Client: The target is a thioesterase domain-containing protein from Burkholderiaceae.

Target sequence: MKLNPFIDLLGARVEVWRDGYAEIVLPVTPSLQNSGGILHGGVTAALLDSVCGLAGLFNREAGKQRVGSTLSLTLSYLEKGVGTHIVGKGYVQREGRSVFFANGEAWTDSGVLIATAQGVFSHATFAA

Starting minibinder: SYRYDGYIVTTEVDEYSTPEDPRVYVKVYDEKGRLLVERFNLPADEPVTYENDDGNEVVIPLEQ

This is the structural model for those sequences.
Amino acid sequence: MKLNPFIDLLGARVEVWRDGYAEIVLPVTPSLQNSGGILHGGVTAALLDSVCGLAGLFNREAGKQRVGSTLSLTLSYLEKGVGTHIVGKGYVQREGRSVFFANGEAWTDSGVLIATAQGVFSHATFAA
Amino acid sequence: SYRYDGYIVTTEVDEYSTPEDPRVYVKVYDEKGRLLVERFNLPADEPVTYENDDGNEVVIPLEQ
């Protein structure tokens, strides 16, 4: 699934999408690492922004599309991003009329939690 | 599309599918036609699994 040109450029892929939850997998390539072989923190931020936003944009209704924008995103970087791929997991904490709150976690393929995020996102529903 | 255990399931070839590594894109709907889950890049020989609203794992085999 193509999310947007920037996420496609990073090589990230959506694997799971359901009401209030999403998973995005990001293969780690050399172009995404710093000179020490560690995933660039900006890449982790892009992953968590995308998966948190995606979690709240699932729409059960045929013929309609939910879209949104990031209003705020706060990250805590817990461990070095080392691995062959990173799994971003996003889940909605609370949904309001025009905004939603979502939390995210970034995990290495070896099961290390490298970062968490808390974000606020706008949303609106349109006819597709 | 096909029905399984009260679900309606649609499958199509995933955009990253190859003949050597066939992958599917799957949508699962309830009996009322509401979309429950989308799965991407799913190996064609694996069932669809997802966690329902009750926290239980639902397992649906892929139809050939």

Consultant: All structures and binding outcomes here are computed predictions, not measurements.

Client: Is binding to the target diminished in the F40H+E51D design?

Consultant: Yes, predicted binding is diminished. In the starting design, the binder's Phe40 sits on its fourth strand, lying against the target's Met1, Val14 and Glu15 and sharing a backbone hydrogen bond with Glu15. Binder Glu51, on the fifth strand, forms a salt bridge with target Arg18. The mutant cannot be placed reliably on the target, so neither mutation can be singled out.

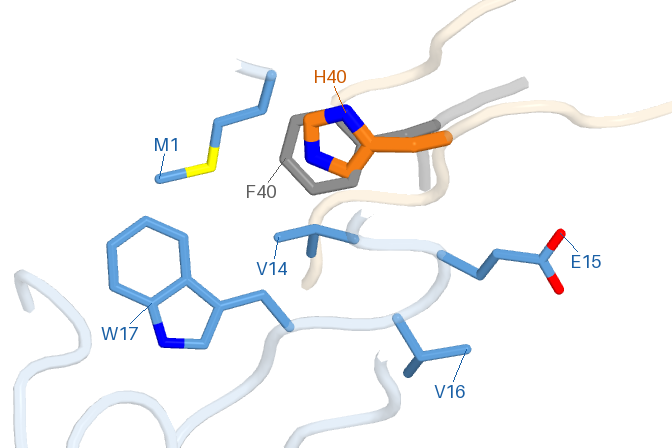
F40H near target Met1, Val14 and Glu15, with the old side chain gray, the new one orange and target residues blue. Here and below, any dashes link polar atoms that lie close in one sampled model; a bond that most other predictions lack is treated as absent in the text.

Client: Is binding lost with R39K+F40A?

Consultant: Yes, predicted binding declines, again without a trustworthy placement. Binder Arg39 originally rests against target Val16. Lysine keeps its charge, whereas alanine removes the whole ring at position 40, which makes F40A the likelier culprit.

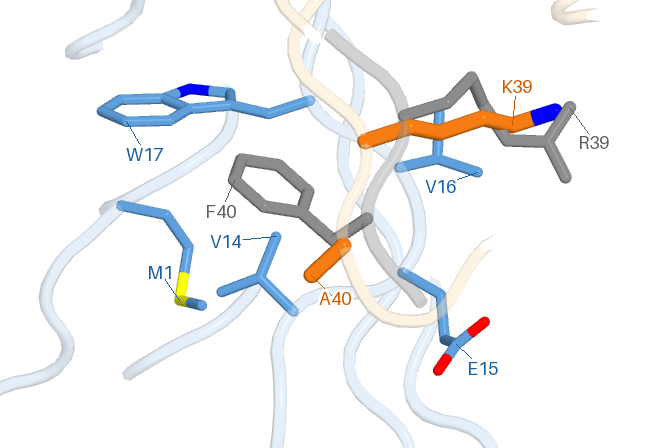
R39K and F40A near target Met1 and Val14 through Trp17.

Client: What does E38M do to the binder's affinity for the target?

Consultant: It raises predicted affinity, and this design becomes the running best. Like glutamate, methionine at this fourth-strand position touches target Trp17 and hydrogen-bonds with it through the backbone, but it also reaches target Phe58. A flexible, nonpolar side chain probably suits those two aromatic rings better than a charged one.

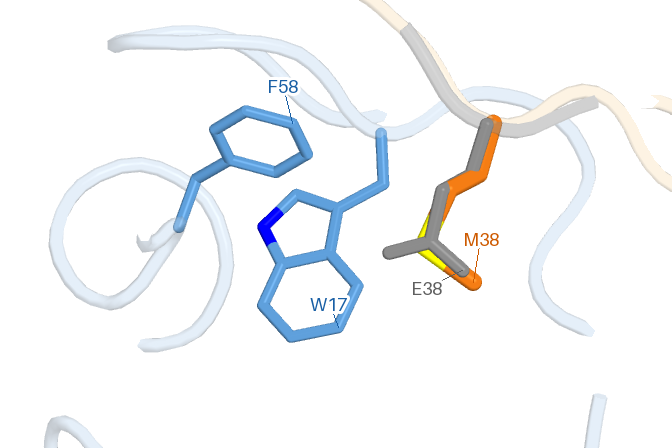
E38M beside target Trp17 and Phe58.

Client: Does F40I reduce how well the binder holds onto the target?

Consultant: Yes, the modelled hold is greatly reduced. Isoleucine keeps the backbone hydrogen bond and the contacts with target Val14 and Glu15, but misses Met1. Being hydrophobic is apparently not enough here; the ring's reach and flat shape seem to matter.

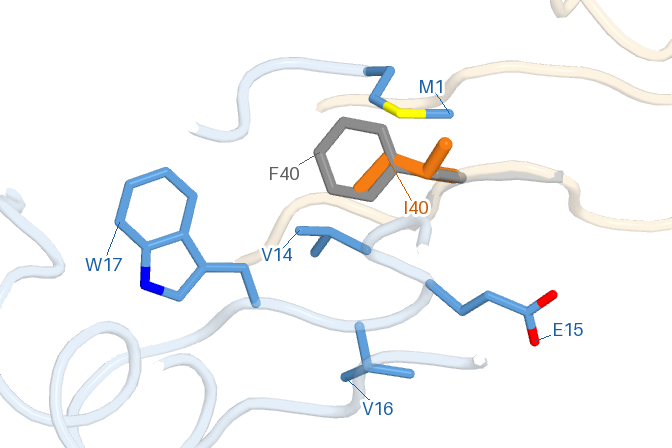
F40I near target Met1, Val14 and Glu15.

Client: Where does N41H stand relative to the running best?

Consultant: Behind it in predicted binding. Binder Asn41, in the loop just past the fourth strand, touches and hydrogen-bonds with target Glu15. Histidine lies against target Arg13 instead, which seems a poor exchange for that polar contact.

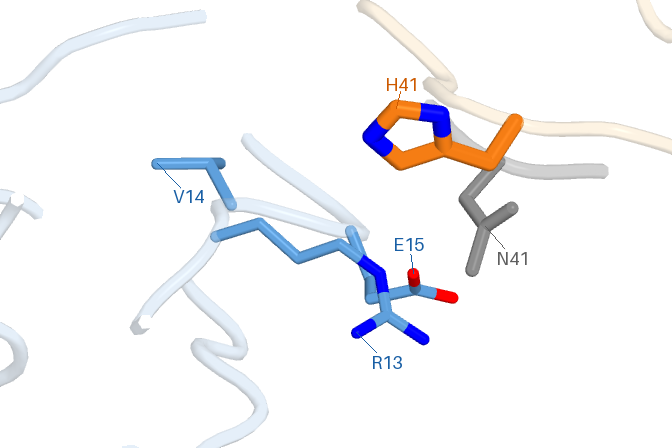
N41H near target Arg13, Val14 and Glu15.

Client: Is binding diminished with V37A+N41D?

Consultant: Yes, the predicted drop is large. Binder Val37, on the fourth strand, nestles against target Arg18, while alanine only grazes Trp17, Arg18 and Phe58. Aspartate at 41 replaces the hydrogen bond to target Glu15 with a negative charge beside another. Lost packing and repulsion could both contribute.

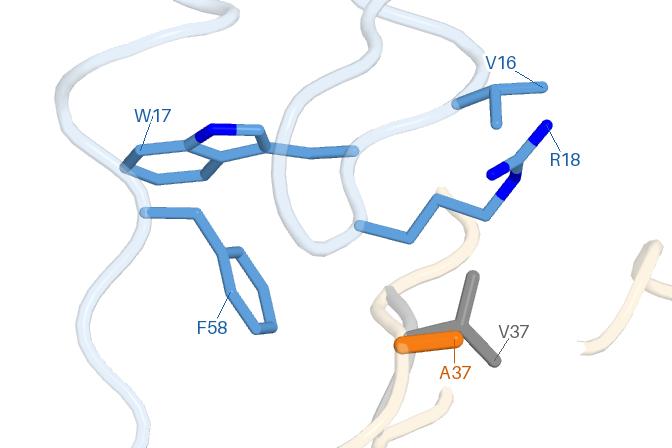
V37A near target Val16, Trp17, Arg18 and Phe58.

Client: Is binding lost with D5G+M38S?

Consultant: Yes, it is predicted to decline. Binder loop position 5 has no lasting target contact in either form. Serine at 38 retains the backbone hydrogen bond but no longer packs against target Trp17 or Phe58, and binder Asn41 loses its packing with target Glu15. Serine is plausibly too small, though glycine could also affect the fold.

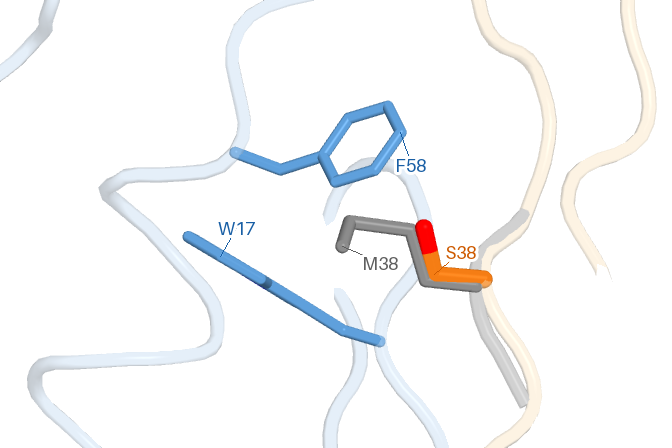
M38S beside target Trp17 and Phe58.

Client: What does L35F+L36F do to affinity?

Consultant: It lowers predicted affinity. Binder Leu35, in the loop before the fourth strand, touches target Phe58 and makes a backbone hydrogen bond with Arg60. Phenylalanine keeps both and adds packing with Arg60 and Ala62, while position 36 only skims the target either way. These contacts do not explain the decline.

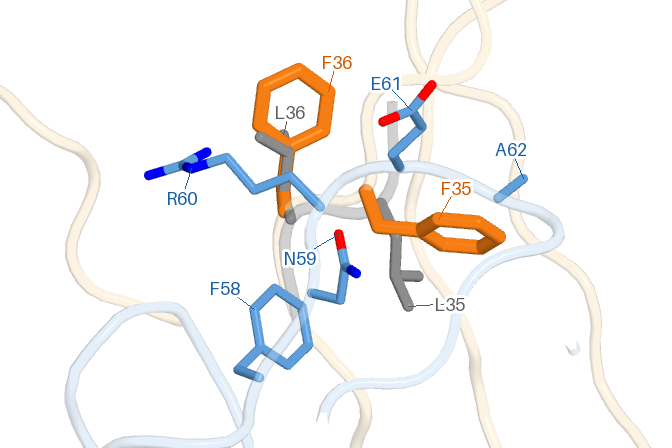
L35F and L36F beside target Phe58 through Ala62.

Client: Does D53E reduce the binder's hold?

Consultant: No, the predicted hold is essentially unaffected. Either acid at this loop position forms a salt bridge with target Arg60 while sitting near the like-charged Asp19, so the extra length seems unimportant. Elsewhere, binder Arg39 gains a hydrogen bond to the backbone of target Glu15, and binder Asn41 stops packing against that residue. The mutation is not kept.

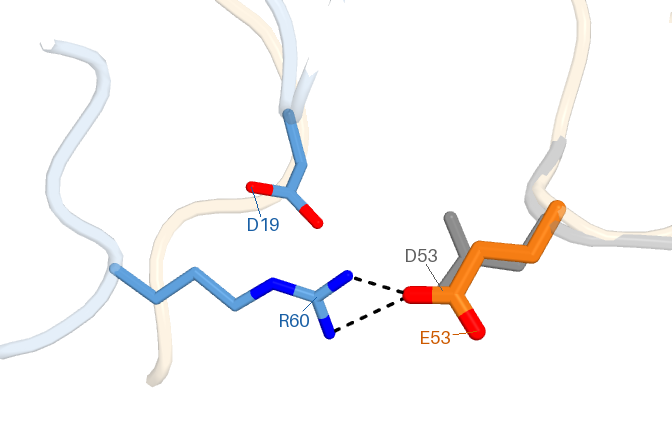
D53E near target Asp19 and Arg60.

Client: Where does L36R stand against the running best?

Consultant: Level with it in predicted binding, and it is not carried forward. Binder Leu36, on the fourth strand, only brushes the target. Arginine puts a positive charge near target Arg60, while binder Arg39 again gains its hydrogen bond. Any repulsion may be mild or offset.

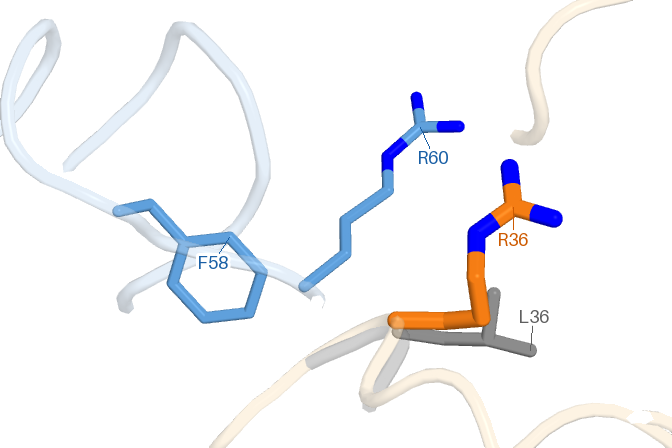
L36R near target Phe58 and Arg60.

Client: Is binding diminished in the L36A+E51N design?

Consultant: No, predicted binding is undiminished, though no better, so the running best stays. Position 36 remains marginal, and asparagine at 51 gives up the salt bridge with target Arg18. Meanwhile binder Asp30 and Leu35 gain polar contacts with target Arg60, and binder Arg39 with target Glu15. The bridge appears dispensable, or at least replaceable.

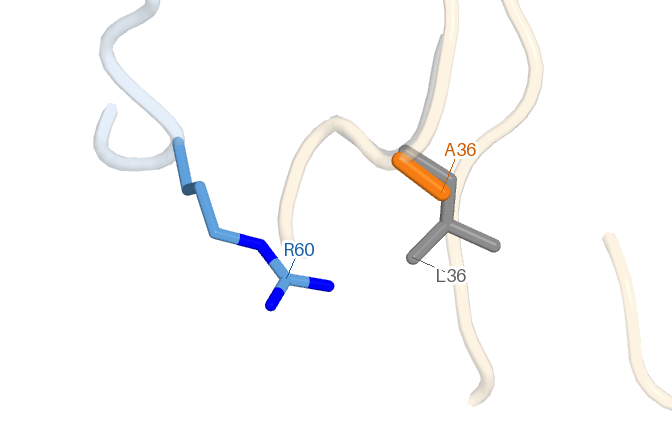
L36A near target Arg60.

Client: Is binding lost with Y25D+E51P?

Consultant: No, the prediction is a gain, and both mutations join the running best. Proline at 51 packs against target Arg18 in place of the salt bridge, although binder Asn41 loses its packing with target Glu15. Position 25, on the binder's third strand, has no stable target contact before or after. Proline may suit the arginine's hydrocarbon stem, but the gain belongs to the pair.

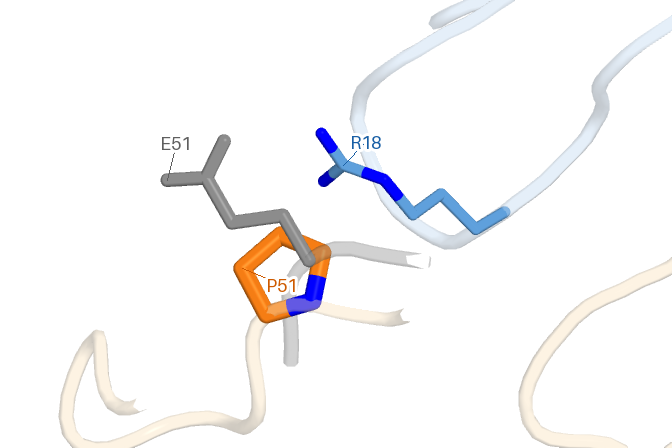
E51P beside target Arg18.

Client: What does L35I+R39F do to affinity?

Consultant: It raises predicted affinity, making this the running best. The partners are unchanged: binder position 35 touches target Phe58 and Arg60 and keeps its backbone hydrogen bond, and position 39 touches target Val16. Phenylalanine may cover that nonpolar valine better than arginine does, but the contacts do not show which mutation helps.

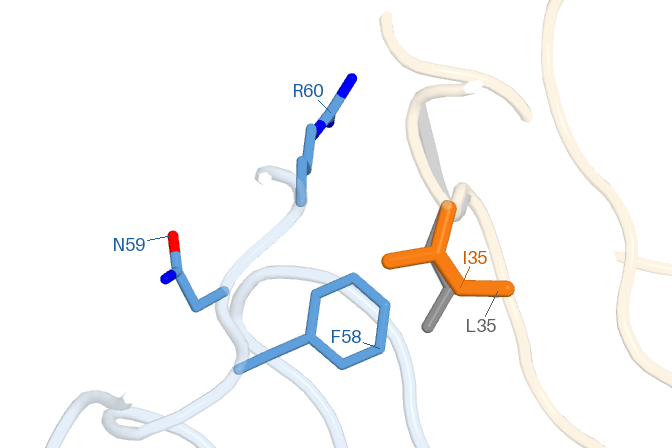
L35I beside target Phe58, Asn59 and Arg60.

Client: Does L36M+F40N reduce the binder's hold?

Consultant: Yes, the modelled hold is reduced. Methionine at 36 now rests against target Arg60. Asparagine at 40 keeps the backbone bond to target Glu15 and adds a hydrogen bond to the backbone of Val14, but loses all of the ring's packing. The new contacts probably cannot make up for that.

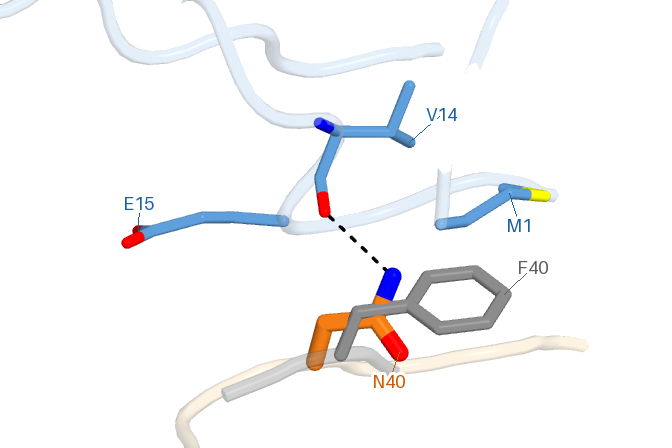
F40N near target Met1, Val14 and Glu15.

Client: Where does E15Q+V37L stand relative to the running best?

Consultant: Far behind in predicted binding. The binder's own Glu15, in a loop, has no persistent target contact, and glutamine there only grazes target Met1 and Lys2. Leucine at 37 touches target Arg18, as valine does. The contacts leave so large a drop unexplained, although valine's branching close to the backbone generally suits strands better.

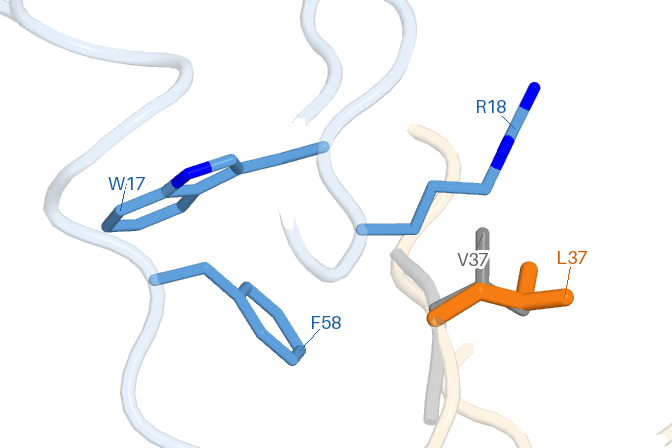
V37L near target Trp17, Arg18 and Phe58.

Client: Is binding diminished with R34E+I35L?

Consultant: Yes, predicted binding is diminished. The binder's loop residue Arg34 lies against target Arg60, whereas glutamate hardly reaches it despite the opposite charge. Leucine at 35 retains target Phe58 but loses both the packing and the backbone bond with Arg60. Leucine makes those contacts in an earlier design, so the loosening may depend on its neighbours.

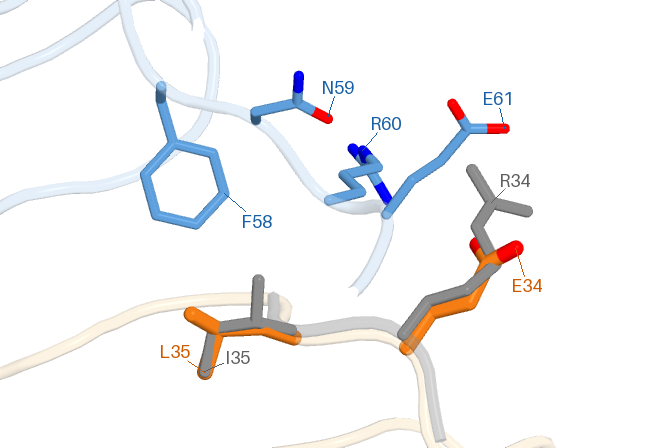
R34E and I35L beside target Phe58 through Glu61.

Client: Is binding lost with I35Y+F40M?

Consultant: Yes, predicted binding falls steeply. Tyrosine at 35 preserves isoleucine's contacts. Methionine at 40 keeps target Met1 and the backbone bond but no longer packs against Val14 or Glu15. Binder Met38 also trades target Phe58 for Met1, and binder Tyr16 loses a hydrogen bond to target Arg13. Losing the Phe40 ring may unsettle the wider interface, though tyrosine could share the blame.

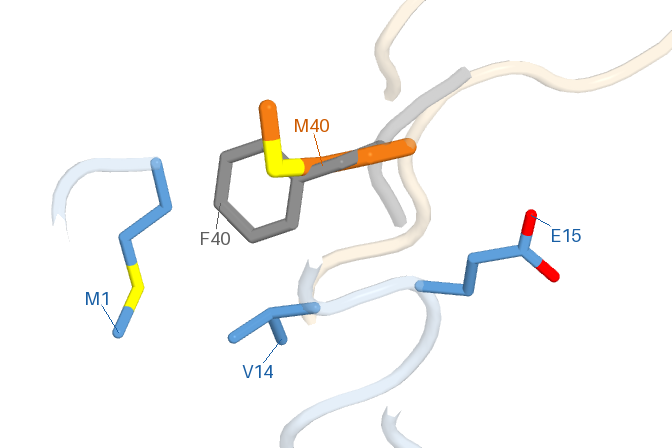
F40M near target Met1, Val14 and Glu15.

Client: Which design is best overall?

Consultant: The one carrying Y25D+L35I+E38M+R39F+E51P. It is predicted to bind far better than the starting design, and its interface is modelled with confidence.

Final sequence: SYRYDGYIVTTEVDEYSTPEDPRVDVKVYDEKGRILVMFFNLPADEPVTYPNDDGNEVVIPLEQ

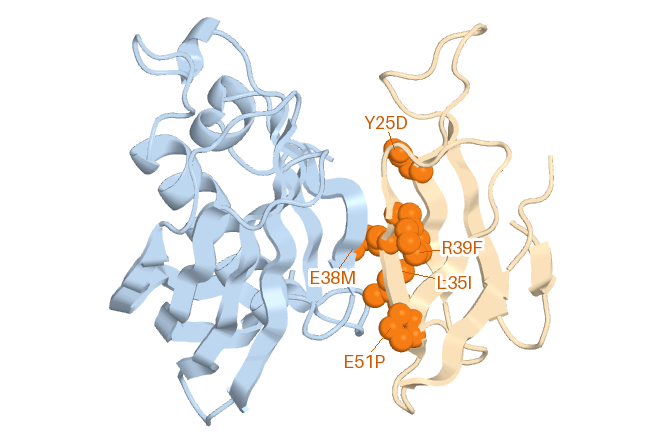
The whole final complex, with the target pale blue, the binder pale orange and side chains that differ from the start as orange spheres.

Client: What does this target want from a binder?

Consultant: The predictions favor a strand paired with the target's Arg13 to Arg18 strand, with backbone hydrogen bonds from binder positions 38 and 40 and nonpolar side chains along it. That means valine at 37 against target Arg18, methionine at 38 against Trp17 and Phe58, and phenylalanine at 40 across Met1, Val14 and Glu15. Phenylalanine at 39 against Val16, isoleucine at 35 against Phe58 and Arg60, and proline at 51 against Arg18 are favored too, though each arrives with another mutation.

Around that core, the best design keeps binder Tyr16 on target Arg13, and both binder Arg34 and an acid at 53 on target Arg60. Position 36 tolerates some variety. The predictions argue against replacing Phe40 or Asn41 and, less certainly because those mutations come in pairs, against changing Val37, shrinking Met38 or putting an aromatic ring at 35.